# Designing a minibinder against 5-formyltetrahydrofolate cyclo-ligase

A phenylalanine on a helix of the target marks this site, offering a nonpolar ring near aliphatic side chains and glycine-containing loops. The target is 5-formyltetrahydrofolate cyclo-ligase from Candidatus Pantoea edessiphila, and the binder is a helical 92-residue miniprotein.

Target sequence: MNYHPVIKAKNISFFLSVDGEIDSSLAINNFWKQKKMVFLPVLDPNISGHLLFIEYKSQTNLVLNKFKILEPEINIYKSISLNKIDIMLVPLVAFDIKGNRLGLGGGFYDRTLNNWKRNNFLPIGIAYDFQLVNNLPNEKWDIPLPVIITPSKIWQW

Starting binder: MSSEERFELIKRMLEEAIKAAEEAGNEKKAAELREALKSPRKALEMLREWLDQYSMGQRSRARLAPKVQHMMVEILVEAYKLFKQLEAEAAQ

The structures and binding effects here come from prediction, so they are plausible estimates and not measurements. Each round mutates the incumbent, the best binder so far, and is judged against it.

## Round 1: Y80G

Y80, on the binder's helix 4, rests against target L102. Replacing it with glycine decreases predicted affinity. G80 only grazes target L104, and a new salt bridge from binder K84 to target D142 does not compensate. Losing the ring probably uncovers nonpolar surface, and glycine may also loosen the helix.

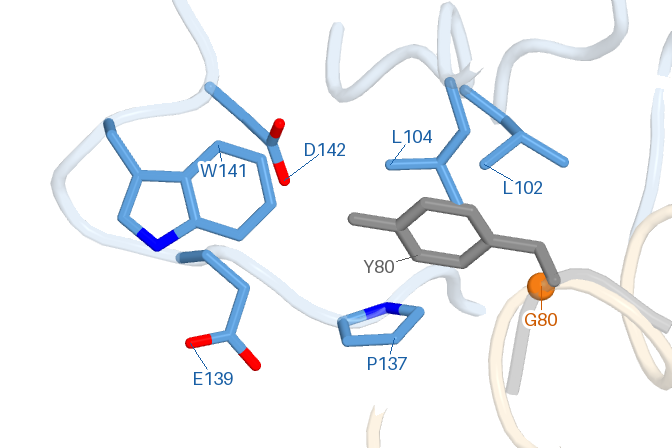
Y80G near target L102 and L104, with the old side chain in gray, the new one in orange and target residues in blue. In every panel, a dashed line is a polar contact in that particular model; the discussion ignores those that don't recur across predictions.

## Round 2: V73I, V77I, K81G

On the binder's helix 4, V73 touches target A94, F130 and Q131, V77 touches target L102, V133 and L136, and K81 lies against target P137. Predicted affinity decreases with the trio. I77 picks up A94 as I73 loses it, G81 makes no lasting contact, and binder H70 loses its hydrogen bond to the target's F130 backbone. Either crowding or the lost lysine could be responsible.

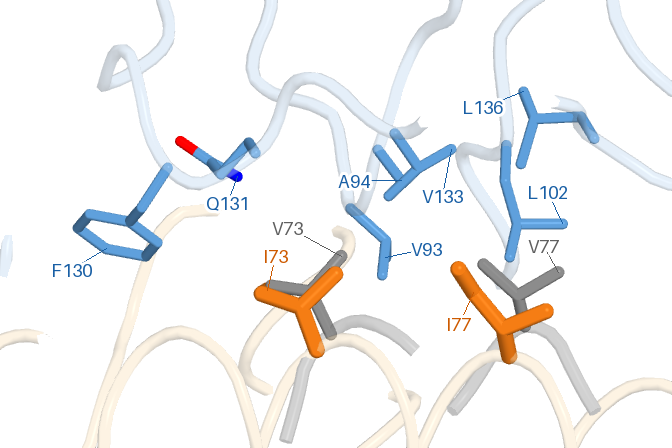
V73I and V77I among target A94, L102, F130 and L136.

## Round 3: S55Y, K81M, K84M

Binder S55, in helix 3, meets target G103 and L104, while the two lysines touch target P137 and W141. The result is a decrease in predicted affinity. Y55 reaches target I69, V93 and L104, M81 keeps P137, and M84 loses contact. Binder L51, M56 and R59 all give up packing, so the bulky tyrosine may be displacing its neighbors.

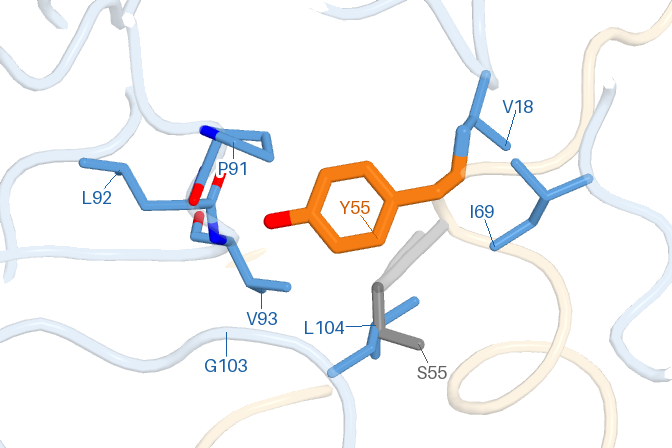
S55Y near target I69, V93 and L104, with the old binder overlaid on the new pose.

## Round 4: K29Q

K29 sits in the binder's helix 2, with no stable target contact. Predicted affinity is essentially unchanged, and the incumbent stays. Q29 is equally detached. Elsewhere, binder R61 gains target F130 and Q131 while L51 and R59 lose contacts, changes that may offset each other.

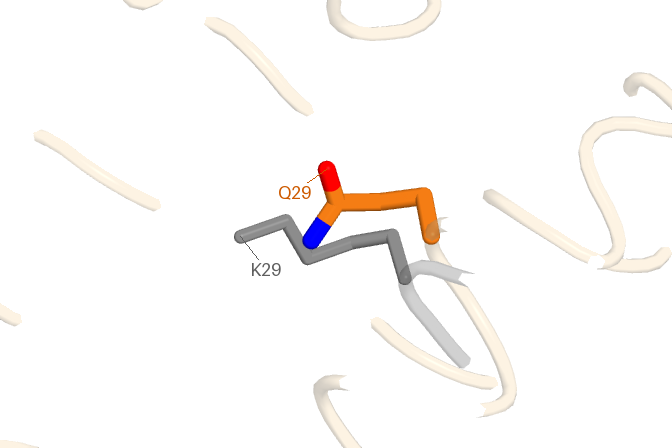
K29Q, with no target residue near enough to draw.

## Round 5: Y80L

Leucine replaces the binder tyrosine that leans on target L102. Predicted affinity decreases sharply, and the binder finds no reliable placement. Together with Y80G, this suggests that the position needs tyrosine's shape or reach, beyond mere hydrophobicity. Why leucine fares worse than glycine is unclear.

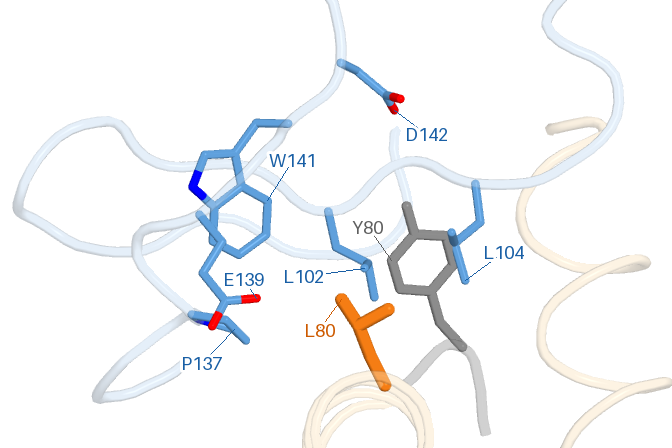
Y80L near target L102, L104 and P137.

## Round 6: Q58Y

Binder Q58, in the loop after helix 3, touches target V18 and I69. The mutation leaves predicted affinity about level and is not kept. Y58 retains only I69, while binder Q53 gains a hydrogen bond to the target's F67 backbone. The ring seems tolerated without adding anything useful.

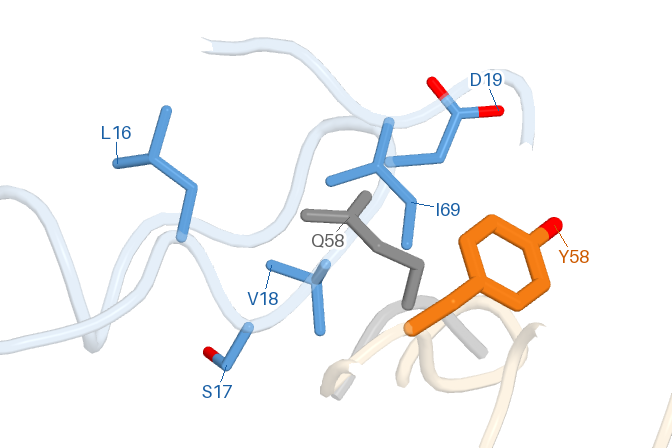
Q58Y beside target V18 and I69.

## Round 7: S55V, M56S, K81L

Binder S55 contacts target G103 and L104, M56 contacts target I69 and Y109, and K81 contacts target P137. Together the mutations decrease predicted affinity. The binder shifts, with V55 keeping only L104, S56 losing contact and L81 staying on P137. Removing methionine's long nonpolar chain is a plausible cause, though it is not tested alone.

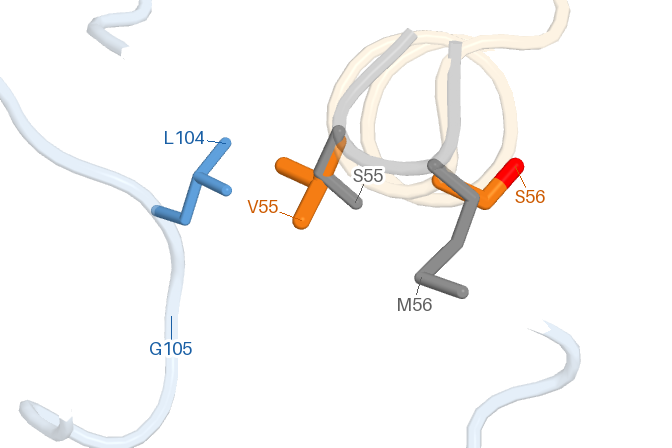
S55V and M56S near target L104 and G105, with the old binder overlaid on the new pose.

## Round 8: L51R, R61W, A62Y

L51, in the binder's helix 3, touches target V93. In the following loop, R61 touches target V18 and A62 has no regular partner. Predicted affinity increases greatly, and this design becomes the incumbent.

R51 now lies against target G105, W61 against target Y128 and F130, and Y62 against target D19 and G20. Binder D52 gains a hydrogen bond to the target's G105 backbone, G57 pairs backbone to backbone with target V18, and M56 trades target Y109 for P91. Tryptophan's broad ring suits the aromatic pair, and the new rings may anchor the loop so that these hydrogen bonds can form. The credit belongs to the mutations as a set.

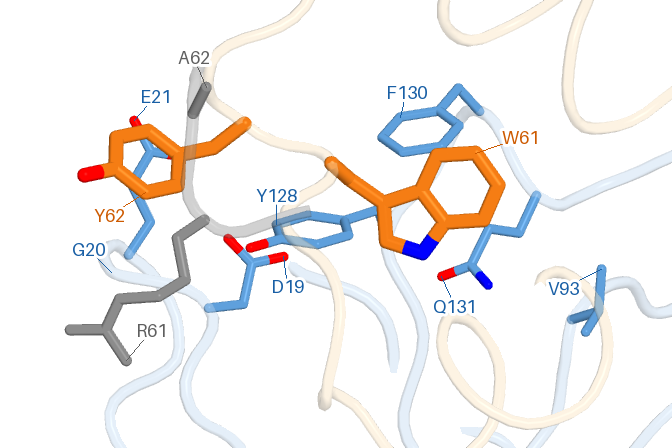
R61W and A62Y near target D19, G20, Y128 and F130, with the old binder overlaid on the new pose.

## Round 9: Q53E

Q53, in the binder's helix 3, just brushes target K68. A large decrease in predicted affinity follows. Despite its complementary charge, E53 does not engage the lysine. Binder D52 and Q58 lose their hydrogen bonds to the backbone of target G105 and L16, respectively, which suggests that the mutation unsettles this whole segment.

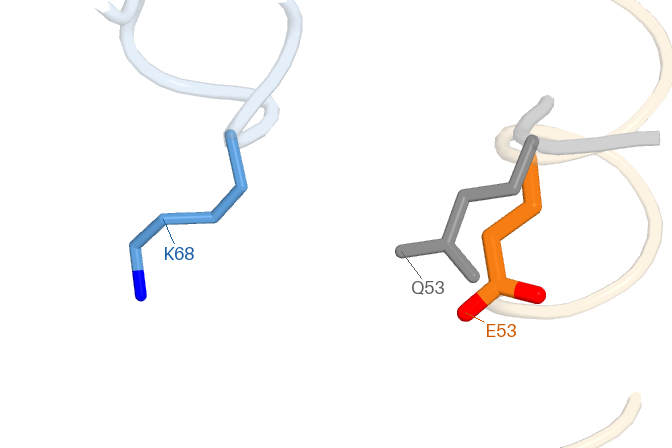
Q53E beside target K68.

## Round 10: W61L, V73T, L76M

Binder W61 covers target Y128 and F130, V73 meets target F130 and Q131, and L76 meets target V93. This combination decreases predicted affinity steeply. L61 keeps only F130, T73 only Q131, and M76 stays on V93. Binder D52 and S55 lose their hydrogen bonds to the target's G105 and L104 backbone. A smaller residue at 61 and a more polar one at 73 probably cover the aromatic patch less well.

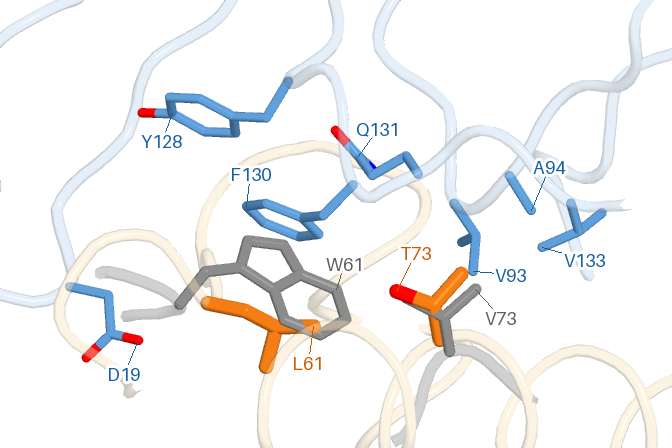
V73T and W61L near target Y128, F130 and Q131.

## Round 11: V77L

In the incumbent, binder V77 rests on target L136. With leucine here, predicted affinity decreases. L77 touches target L102 instead, and binder D52 and G57 lose their hydrogen bonds to the target backbone. The longer side chain may nudge the binder enough to disturb distant contacts.

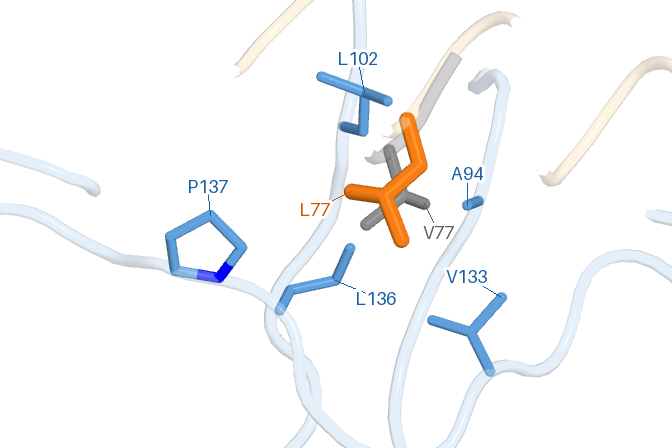
V77L near target L102, V133 and L136.

## Round 12: R51K, S60T, V73Q

Binder R51 touches target G105, S60 hydrogen-bonds to target D19, and V73 sits against target F130 and Q131. Predicted affinity decreases severely, and no dependable binding arrangement emerges. Glutamine is the least conservative substitution and may be too long and polar for its spot, but the effects cannot be separated.

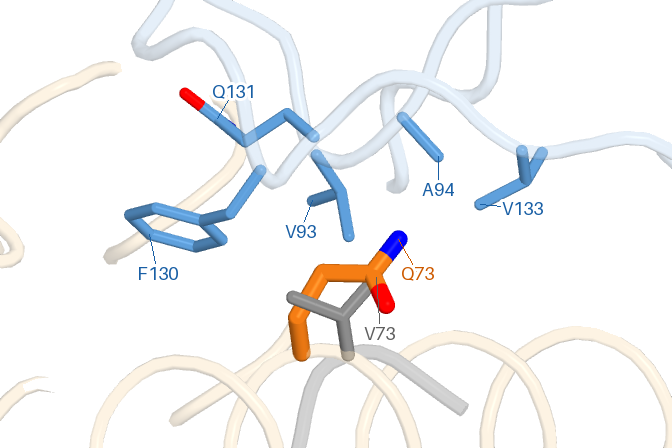
V73Q near target A94, F130 and Q131.

## Round 13: Y62W

The binder's Y62 lies over target D19 and G20. Swapping it for tryptophan decreases predicted affinity. W62 contacts target E21 instead, so the larger ring apparently cannot settle against the same stretch of loop.

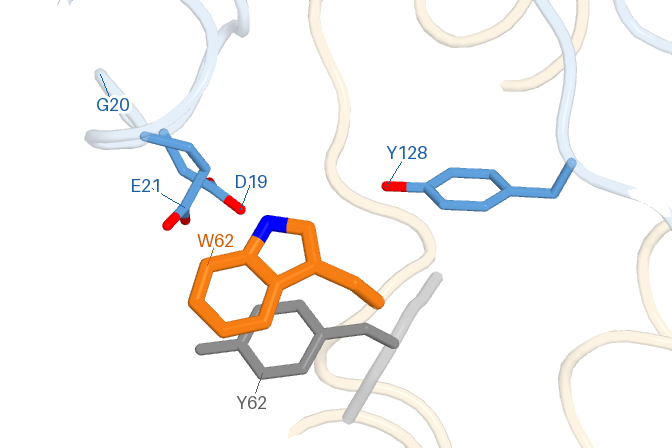
Y62W beside target D19, G20 and E21.

## Round 14: Y62M, V73I, L76E

Binder Y62 contacts target D19 and G20, V73 contacts target F130 and Q131, and L76 contacts target V93. The decrease in predicted affinity is large. The binder moves, M62 turns to target Y128, I73 adds V93, and binder D52 loses its hydrogen bond to target G105. E76 remains against V93, where a charge is probably costly, although leaving the D19 loop may matter too.

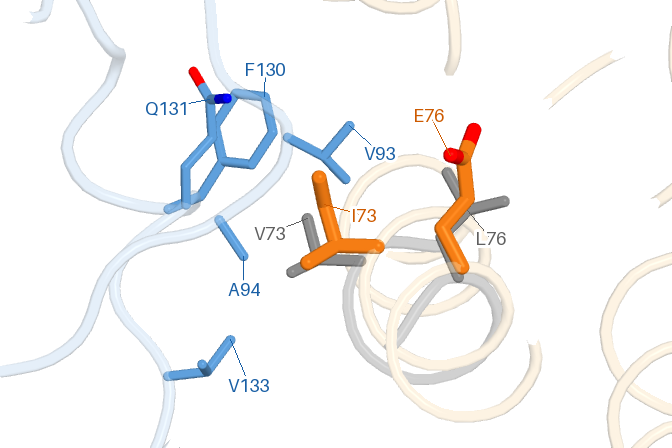
V73I and L76E near target V93, F130 and Q131.

## Round 15: N26Q, R48L, S60P

Binder N26, in a loop, and R48, in helix 3, have no persistent target contacts, while S60 hydrogen-bonds to target D19. Predicted affinity increases, and all three mutations join the incumbent.

Q26 and L48 remain uninvolved, and P60 rests against D19. Binder W61 adds target D19 and V93, R51 moves from target G105 to L102, and L76 leaves V93. Proline restricts the backbone and may hold the loop in a shape that seats the tryptophan, though the other mutations could contribute indirectly.

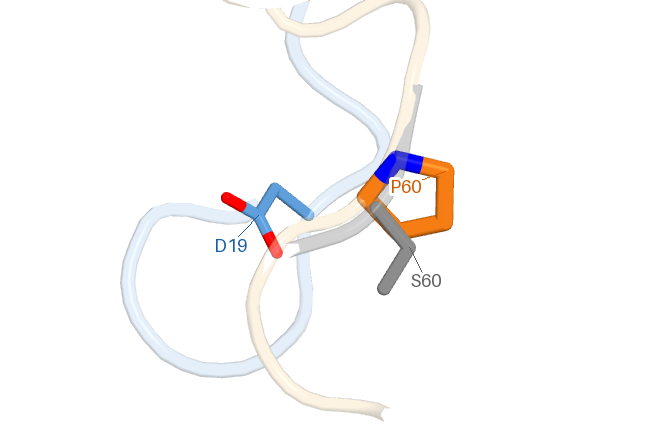
S60P beside target D19.

## Round 16: Q53W

Binder Q53 now has no consistent target partner. Tryptophan brings a large decrease in predicted affinity. W53 merely skims target F67 and K68, while binder E49 loses its salt bridge to K68, R51 leaves target L102, and D52 loses its hydrogen bond to target G105. As with Q53E, the harm seems indirect, and glutamine's own contacts do not explain its advantage.

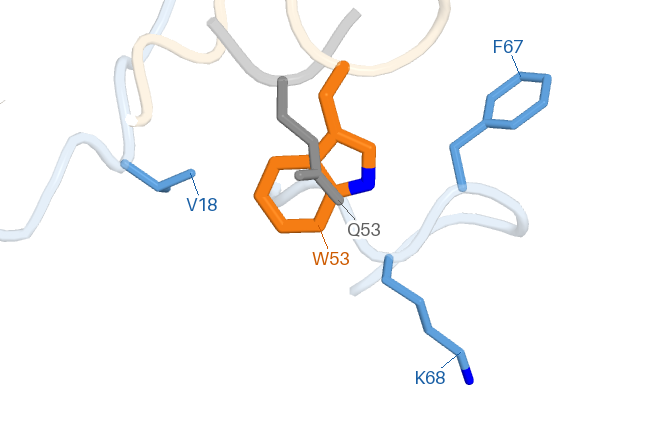
Q53W near target F67 and K68.

## Round 17: K29Q

The mutation from round 4 returns on the current incumbent, where binder K29 still has no stable target contact. This time predicted affinity increases, and the mutation is kept. Q29 stays off the interface, but binder H70 hydrogen-bonds to the target's F130 backbone and V73 gains target A94. Binder E49 loses its salt bridge to target K68, and Y62 leaves target G20. The contacts do not show how a remote residue causes this, and its effect appears to depend on the surrounding sequence.

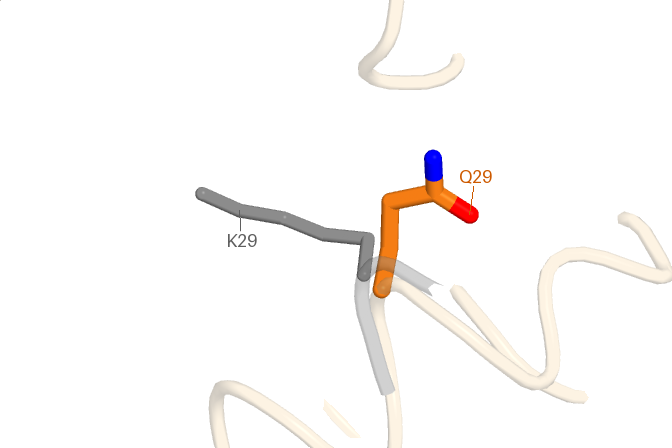
K29Q, with no target residue within drawing range.

## The final design

The round 17 design is the best overall. It carries N26Q, K29Q, R48L, L51R, S60P, R61W and A62Y, and its predicted affinity is far higher than that of the starting binder.

Final binder: MSSEERFELIKRMLEEAIKAAEEAGQEKQAAELREALKSPRKALEMLLEWRDQYSMGQRPWYRLAPKVQHMMVEILVEAYKLFKQLEAEAAQ

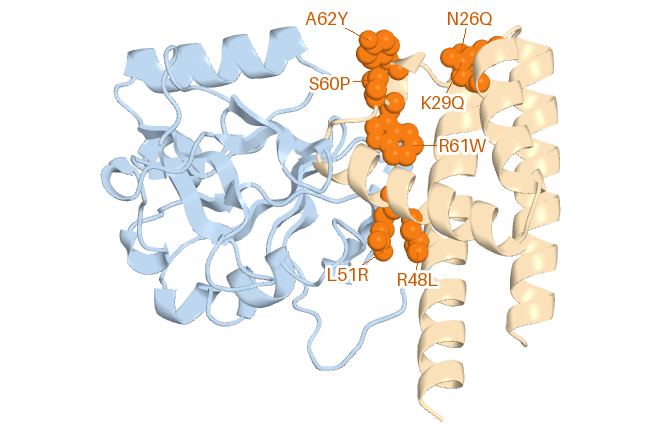
The final complex, with the target in pale blue, the binder in pale orange and side chains that differ from the start as orange spheres.

## What this target wants

The predictions favor a binder loop that spans the target's aromatic patch and its D19 loop. Binder W61 covers target V93, Y128 and F130, with P60 and Y62 against target D19. The backbone of binder residues 61 and 62 hydrogen-bonds to D19, while G57 and Q58 bond to the backbone of target V18 and L16.

On helix 3, the favored side chains complement the target's L102–G105 stretch. Binder R51 lies on L102, D52 bonds to the G105 backbone, and the small S55 bonds to the L104 backbone. The long, nonpolar M56 reaches target I69, P91 and L104. Loss of the D52 bond recurs among designs with decreased predicted affinity.

On helix 4, the predictions favor compact valines at binder positions 73 and 77, facing target F130 and L136, and tyrosine at 80 over target L102 and P137.

They disfavor glycine or leucine at binder position 80, glutamate or tryptophan at 53, leucine at 77 and tryptophan at 62. Enlarging 55, shrinking 56 or 61, making 73 larger or polar, and charging 76 also look unfavorable, though each is tested only alongside other mutations.